# Recognizing a strand and a helix on an Asp23/Gls24 protein

A site built from a β-strand and a neighboring helix poses two chemical problems at once: the strand's polar backbone needs hydrogen-bond partners, while nonpolar side chains nearby must be covered without stranding the charged groups around them. Here a 90-residue minibinder faced such a site on an Asp23/Gls24 family envelope stress response protein from a Thermotogota bacterium. All structures and binding outcomes below were predicted by computation rather than measured.

Target sequence: MEYGNIEISDSVLKEIAVKSLADFQGLDISDPKEAKKLRKAVEIERLDSETLSVNVRVAVKFGEVIPEYVKKLQDKLSSDLEALTGMKVASVNVTVEEVLLEGAQEYTPTEESKTEENG

Starting binder: GPPRRNAVLEFRLERRGRHEFLIEMEARAPDGRRLPFRISMSLRLPSDEAFREEALRTFDFIAREARLSPELRERYRRRYAAAVERVLAQ

Predicted complex (target, then binder):
């Protein structure tokens, strides 16, 4: 069902995706430190007026069943975004950055996200 | 539901850096319609062997979720394994 033809800002799309990621990971978005990390992990790309893609970086605990985790995350993000915005999600692209470290949930992306000045 | 004998499995594997790899897979019905068995992920992995293991694990997961028949799964697994080795030879 189309949610009307109003323009939803990119910042609202990002906030929805960030909250969805937080819910998926069981994190409290009211904690400013957690919210900041989650915002750095999520990028929204508007492909056209009705379609978007999501890029998300996550740390996955060593030993996790990575493809199952990724599929569940992709399903959660696309479902939440489509339900709340009426837009179509063309793709959810997941980067798994923490397979090398056991138990690390607060891994900060090291090389690909150093240019946050573009926000 | 019954095993699928006619699903189309598409995949793209790439080396994007010394420790960075892309795995994309999706399943489609014979008429081209996407089935809900898609994955798209970039991985940082410590070695080529880690990529081989994770790529095959991902194939096994998708093949199981898509309920590919044993014959179809074996055919795609062979093609997929060859693609894994081609990526590692780069």
């Amino acid at each position: 069902m189309e949610y009307g033809n109003i323009e939803i800002s990119d910042s609202v799309l990002k906030e929805i995706a960030v909250k969805s990621l937080a819910d998926f990971q069981g994190l409290d978005i009211s904690d400013p430190k957690e919210a900041k990390k989650l915002r750095k992990a999520v990028e929204i790309e508007r492909l056209d007026s009705e379609t978007l893609s999501v890029n998300v970086r996550v740390a996955v605990k060593f030993g996790e069943v990575i493809p199952e985790y990724v599929k569940k995350l992709q399903d959660k993000l696309s479902s939440d975004l489509e339900a709340l915005t009426g837009m179509k999600v063309a793709s959810v692209n997941v980067t798994v950055e923490e397979v090398l470290l056991e138990g690390a949930q607060e891994y900060t992306p090291t090389e690909e996200s150093k240019t946050e000045e573009n926000g | 539901g019954p095993p699928r004998r006619n699903a189309v499995l598409e995949f793209r594997l790439e080396r994007r850096g010394r420790h960075e790899f892309l795995i994309e897979m999706e399943a489609r019905a014979p008429d081209g319609r996407r089935l809900p068995f898609r994955i798209s992920m970039s991985l940082r992995l410590p070695s080529d062997e880690a990529f081989r293991e994770e790529a095959l694990r991902t194939f096994d997961f998708i093949a199981r979720e898509a309920r590919l028949s044993p014959e179809l799964r074996e055919r795609y697994r062979r093609r997929y394994a060859a693609a894994v080795e081609r990526v590692l030879a780069q």

Initially, the binder's third strand paired with target Val94 and Val96, and its first helix lay against target Ile66, Pro67, Glu68 and Lys71. Each step made substitutions in the best binder so far, called the parent sequence, and was compared with it.

## Step 1. S40N and S42I

Predicted affinity rose with S40N and S42I, and both were carried forward. On the binder's pairing strand, Ser40 had made a backbone hydrogen bond with target Val94; Asn40 instead bonded to target Asn93 and, through its backbone, Gln74. Ile42 kept serine's backbone bonds to target Val94 and Val96 and its contact with Thr95. Isoleucine's preference for strands may have helped, but neither substitution was tested alone.

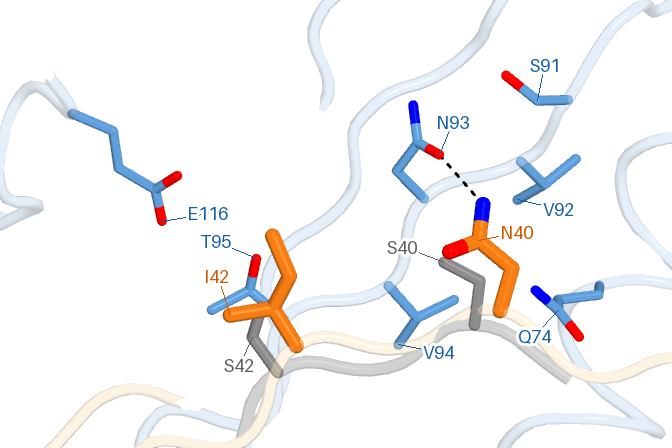
S40N and S42I near target Gln74, Asn93, Val94 and Thr95, with old side chains gray, new ones orange and target residues blue. Here and below, any dashes link polar atoms that lie close in one sampled model; only those that persist from model to model count as bonds in the text.

## Step 2. F11Y, R44D and A50I

Together, F11Y, R44D and A50I were computed to be unfavorable. The binder shifted, and Asp44 only grazed target Val96 and Glu97, losing arginine's backbone pairing with Val96. Previously unengaged, binder positions 11 and 50 now reached target Asn118 and Phe62, respectively, which apparently did not compensate.

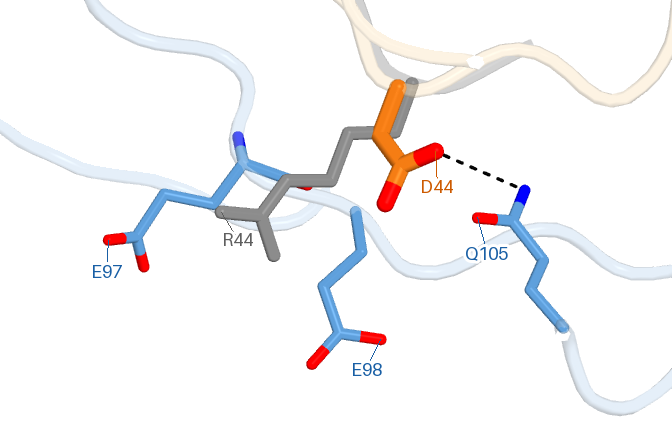
R44D near target Glu97 and Glu98, with the old binder superimposed on the new pose.

## Step 3. L43T and F61V

The modelled interaction got weaker with L43T and F61V, and no reliable pose emerged. Binder Leu43 had covered target Val96, while helical Phe61 had spanned target Pro67, Glu68 and Lys71. Both replacements were smaller, suggesting a loss of nonpolar coverage.

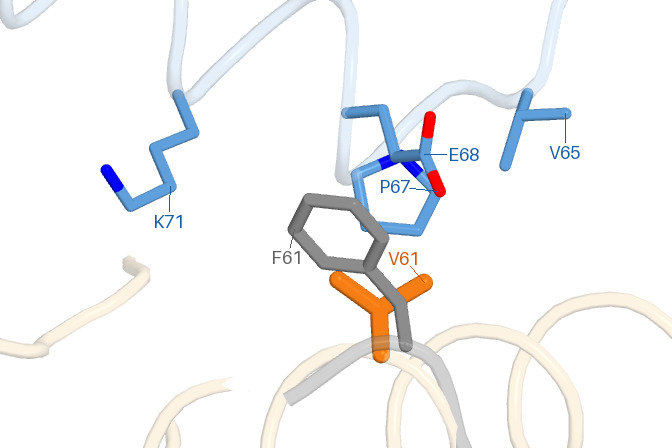
F61V beside target Pro67, Glu68 and Lys71.

## Step 4. F37W and F61R

F37W with F61R was predicted to be severely damaging, leaving the binder's placement uncertain. Its loop residue Phe37 had only brushed target Lys71. Tryptophan added bulk there, while arginine replaced the ring over target Pro67 with a flexible, charged chain; either could have been responsible.

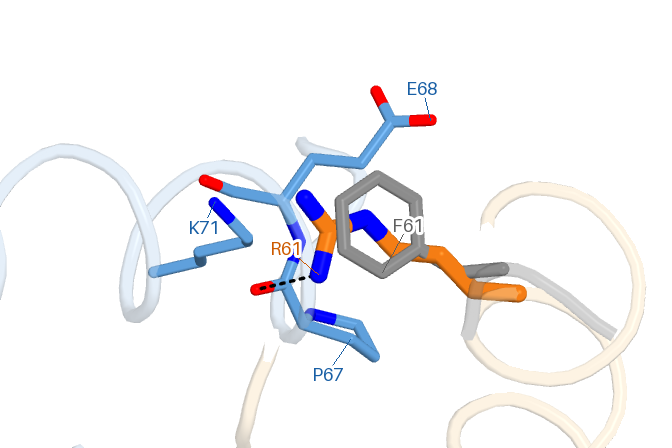
F61R beside target Pro67, Glu68 and Lys71.

## Step 5. N40L and E54L

Predicted affinity decreased with N40L and E54L, and the complex could not be modelled confidently. Leucine could not reproduce binder Asn40's side-chain bond to target Asn93. It also removed the carboxylate of binder Glu54, which had rested against target Ile66.

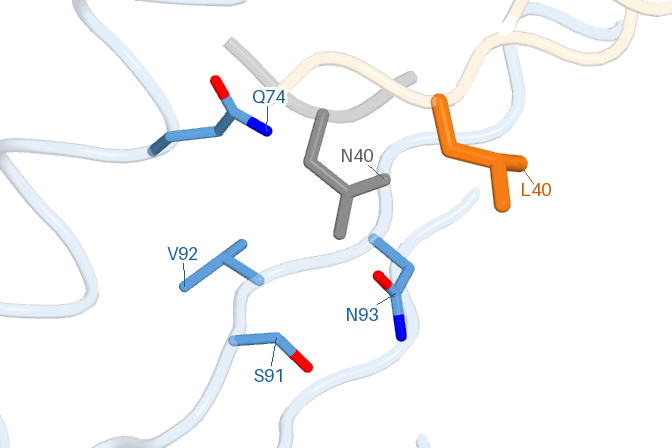
N40L near target Gln74 and Asn93.

## Step 6. T58I

T58I alone made predicted affinity fall sharply, with no dependable pose. Binder Thr58 had sat against target Pro67. Although isoleucine might seem suited to a proline ring, this close approach of two helices may have left no room for it.

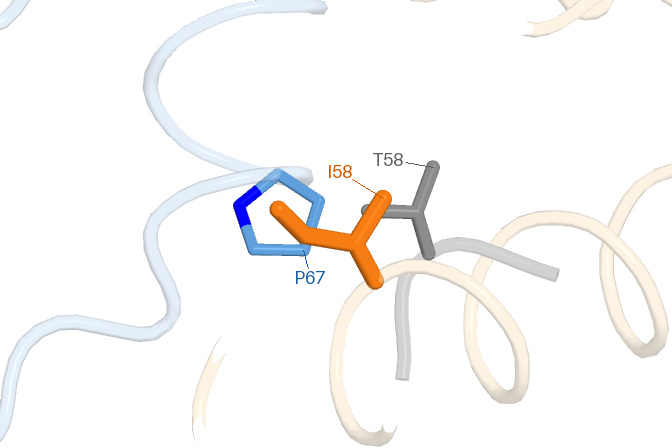
T58I beside target Pro67.

## Step 7. E54L and F61E

The pair E54L and F61E was computed to be highly unfavorable and gave no trustworthy pose. Besides altering the contact with target Ile66 again, it exchanged the binder's ring over target Pro67 for an acid, which target Glu68 might have repelled.

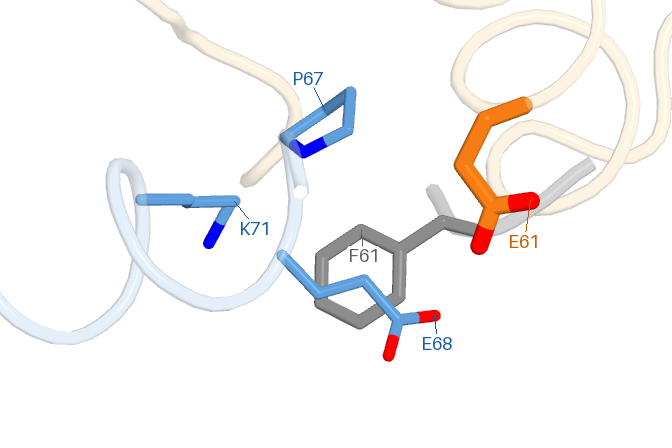
F61E beside target Pro67, Glu68 and Lys71.

## Step 8. N40E and E54P

With N40E and E54P, the modelled interaction got much weaker and the binding geometry became uncertain. Glutamate replaced the neutral amide that had bonded to target Asn93. Proline, lacking a backbone NH, may have distorted the binder's helix where it met target Ile66.

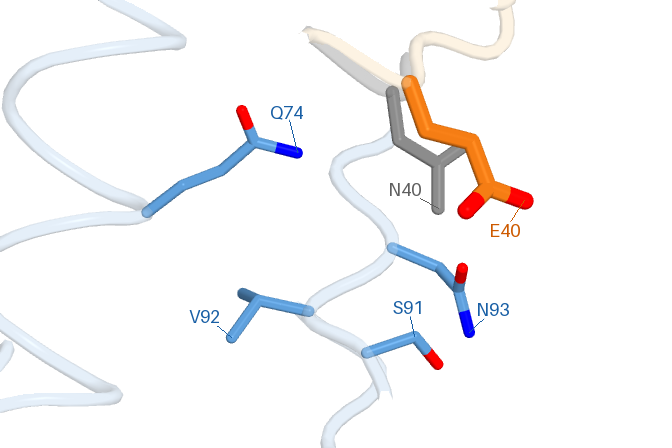
N40E near target Gln74 and Asn93, with the variant superimposed on the earlier pose.

## Step 9. I39Y

Predicted affinity fell steeply with I39Y, and no convincing pose remained. From the binder's strand, Ile39 had nestled against target Pro67 and Val70. A longer ring ending in a hydroxyl probably fitted this nonpolar spot poorly.

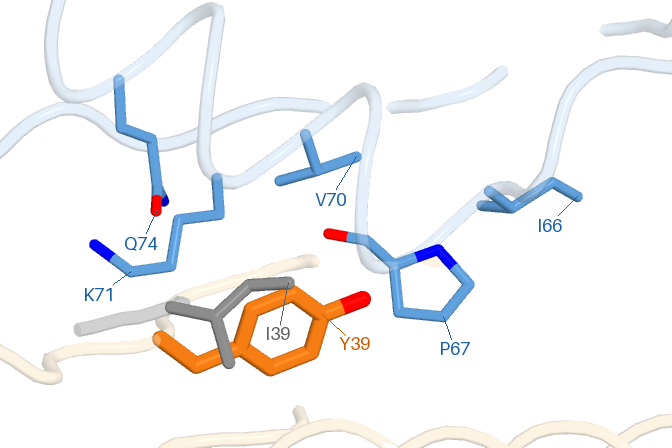
I39Y near target Pro67, Val70 and Lys71.

## Step 10. M41F, R44D and E53R

The combination of M41F, R44D and E53R was predicted to be advantageous and became the parent sequence. Binder Met41 had touched target Ile66 and Val70; in a shifted pose, Phe41 also reached Pro67 and Val94, plausibly filling the space between helix and strand better. Asp44 gave up arginine's contact with target Glu97 but formed a salt bridge with target Arg57. Unlike in step 2, it kept the backbone pairing, so its behavior seemed to depend on context. Binder Arg53, like the glutamate before it, made no lasting contact.

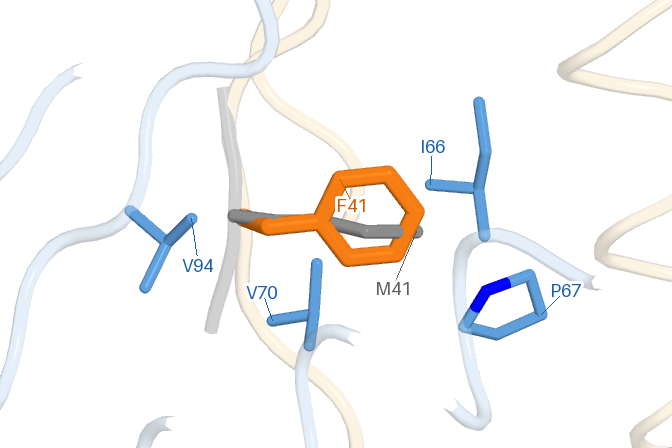
M41F among target Ile66, Pro67, Val70 and Val94.

## Step 11. A50I and E71A

Predicted affinity increased with A50I and E71A, and both were retained. Neither helical position steadily touched the target before or after, so the effect may have been indirect. Elsewhere, binder Glu54 gained a hydrogen bond to the backbone of target Ile66, and the binder's own Arg57 settled against target Val65 and Pro67, although contacts with target Val99 (from Glu54) and Val65 (from Phe61) lapsed.

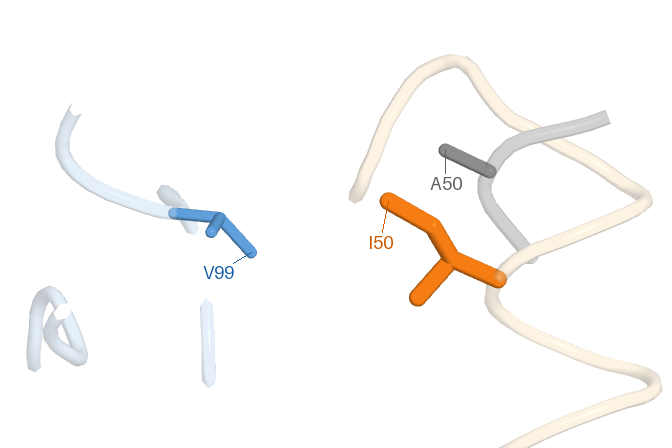
A50I near target Val99.

## Step 12. I50V, E54D and F61L

I50V, E54D and F61L together were predicted to be very damaging. Binder Val50 remained unengaged, and Leu61 touched the same target residues as phenylalanine had. Asp54 lay against target Ile66 and Pro67 but lost the bond to the Ile66 backbone, perhaps because it was one methylene too short.

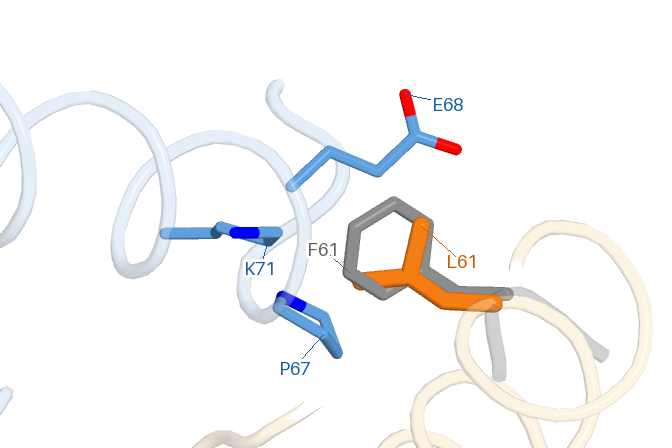
F61L beside target Pro67, Glu68 and Lys71.

## Step 13. F37P

The modelled interaction got stronger with F37P, which joined the parent sequence. Phenylalanine had made no steady contact, whereas Pro37 rested on target Lys71, as binder Ile39 now did too. Binder Glu54 reached target Pro67 and binder Arg57 bonded to the backbone of target Glu64, though binder Leu45 left target Val99. Proline may have stiffened the loop in a useful shape.

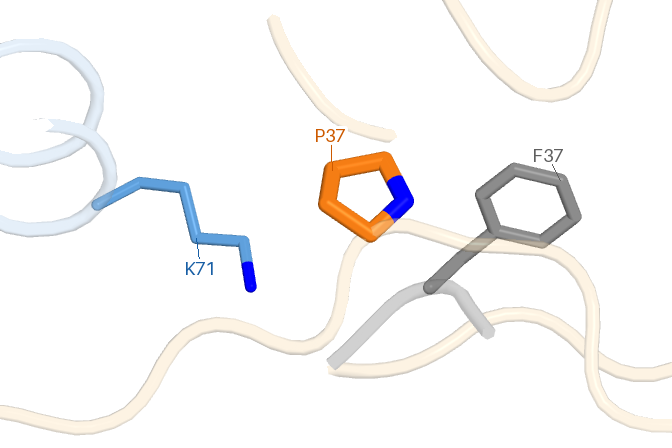
F37P beside target Lys71.

## Step 14. R57I and T58H

Predicted affinity decreased greatly with R57I and T58H, and no pose could be assigned with confidence. Isoleucine could not replace the binder arginine's hydrogen bond to target Glu64. Histidine, like isoleucine in step 6, enlarged binder position 58 against target Pro67, again suggesting crowding.

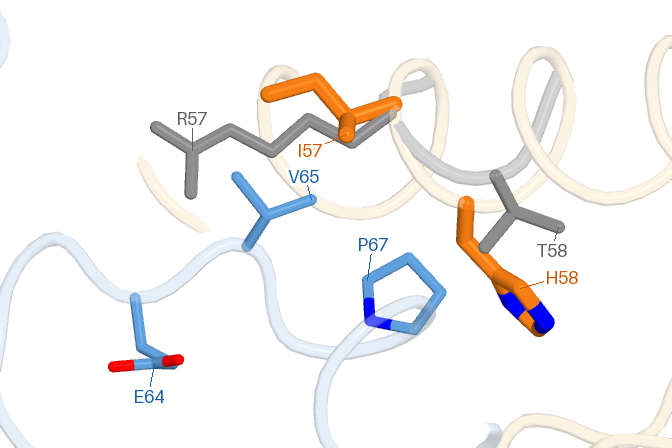
R57I and T58H near target Glu64, Val65 and Pro67.

## Step 15. I42S and L43F

I42S with L43F was computed to be strongly unfavorable. Binder Ser42 preserved the strand pairing, but Phe43 touched only target Ile66, where leucine had also covered Val96. The bond to target Glu64 vanished too. Backbone pairing apparently needed well-fitted side chains around it.

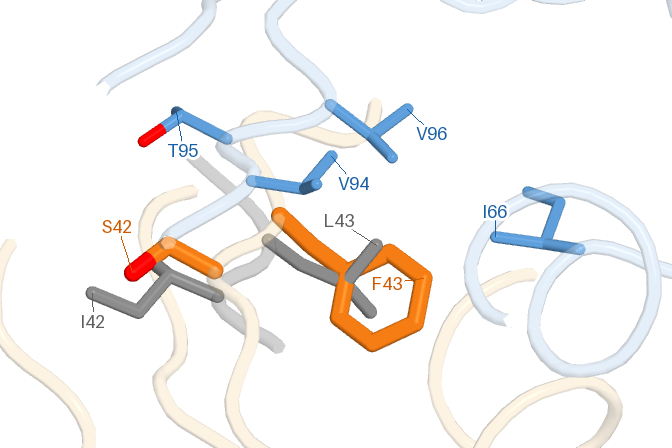
I42S and L43F near target Ile66, Val94, Thr95 and Val96.

## Step 16. L45F and R57Y

Under L45F and R57Y, predicted affinity fell a long way. Binder Leu45 had lain along target Val96, Glu97 and Glu98, but Phe45 found no steady partner. Tyr57 lost the bond to target Glu64 and scarcely met Pro67. The binder shifted and its Asp44 salt bridge broke, suggesting that at least one ring could not be accommodated.

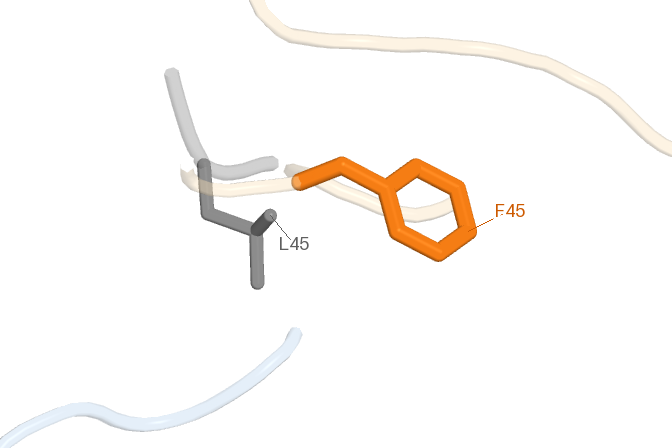
L45F, with the old binder superimposed on the new pose and no target residue close enough to draw.

## Step 17. F41Y, L43F and R64Q

The modelled interaction got far weaker with F41Y, L43F and R64Q. In a shifted pose, binder Tyr41 traded target Pro67 for Val96, while Phe43 kept leucine's partners. Gln64 lost the salt bridge from the binder's helix to target Glu68, and binder Glu54 lost its hydrogen bond. A hydroxyl in nonpolar surroundings and the missing charge were both plausible costs.

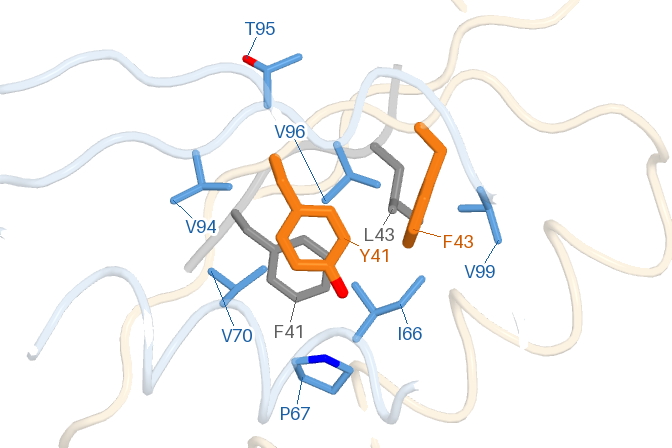
F41Y and L43F near target Ile66, Pro67, Val70 and Val96.

## Step 18. L35V, N40Q and D44R

L35V, N40Q and D44R caused a large decrease in predicted affinity. Binder position 35 stayed out of contact, and Gln40 kept the backbone bond to target Gln74. Arg44 exchanged the salt bridge with target Arg57 for one with Glu97, while neighboring Leu45 slipped from target Val96 and Glu97 toward Val99. The two bridges may not have been interchangeable, though the reversal was not tested alone.

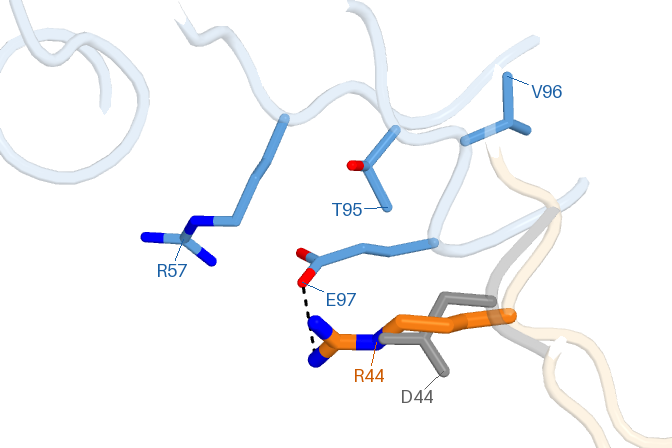
D44R near target Arg57, Val96 and Glu97.

## The resulting binder

The best design came from step 13 and carried S40N, S42I, M41F, R44D, E53R, A50I, E71A and F37P. Its interface was modelled confidently, and its predicted affinity was far above that of the starting binder.

Final binder: GPPRRNAVLEFRLERRGRHEFLIEMEARAPDGRRLPPRINFILDLPSDEIFRREALRTFDFIAREARLSPALRERYRRRYAAAVERVLAQ

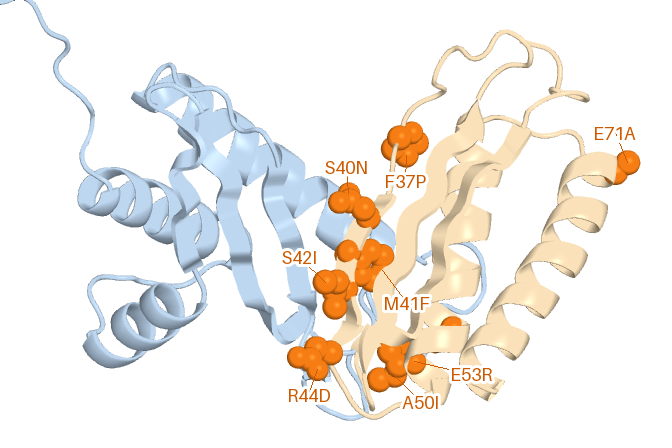
The final complex, with the target pale blue, the binder pale orange and side chains that differ from the start as orange spheres.

## What the predictions favored

The predictions favored a binder strand paired with target Val94 and Val96 through positions 42 and 44, with nonpolar side chains covering the adjacent surface: Ile39 and Phe41 around target Pro67, Leu43 on Ile66 and Val96, and Leu45 farther along the target strand. Compact Thr58 suited target Pro67, and Pro37 suited Lys71. Phe61 was also worth keeping, since every variant that replaced it fared worse, though always with other substitutions.

Around this core, the preferred binder had Asn40 beside target Gln74, an acid at 44 facing target Arg57, and a base at 64 facing target Glu68. Its long Glu54 and Arg57 side chains reached the target backbone at Ile66 and Glu64.

The clearest things to avoid were tyrosine at binder position 39 and isoleucine at 58, each predicted to be very damaging alone. Evidence from combined substitutions also argued against aromatic rings at 43 and 45, a hydroxyl on the ring at 41, and loss of the long polar side chains at 54 and 57.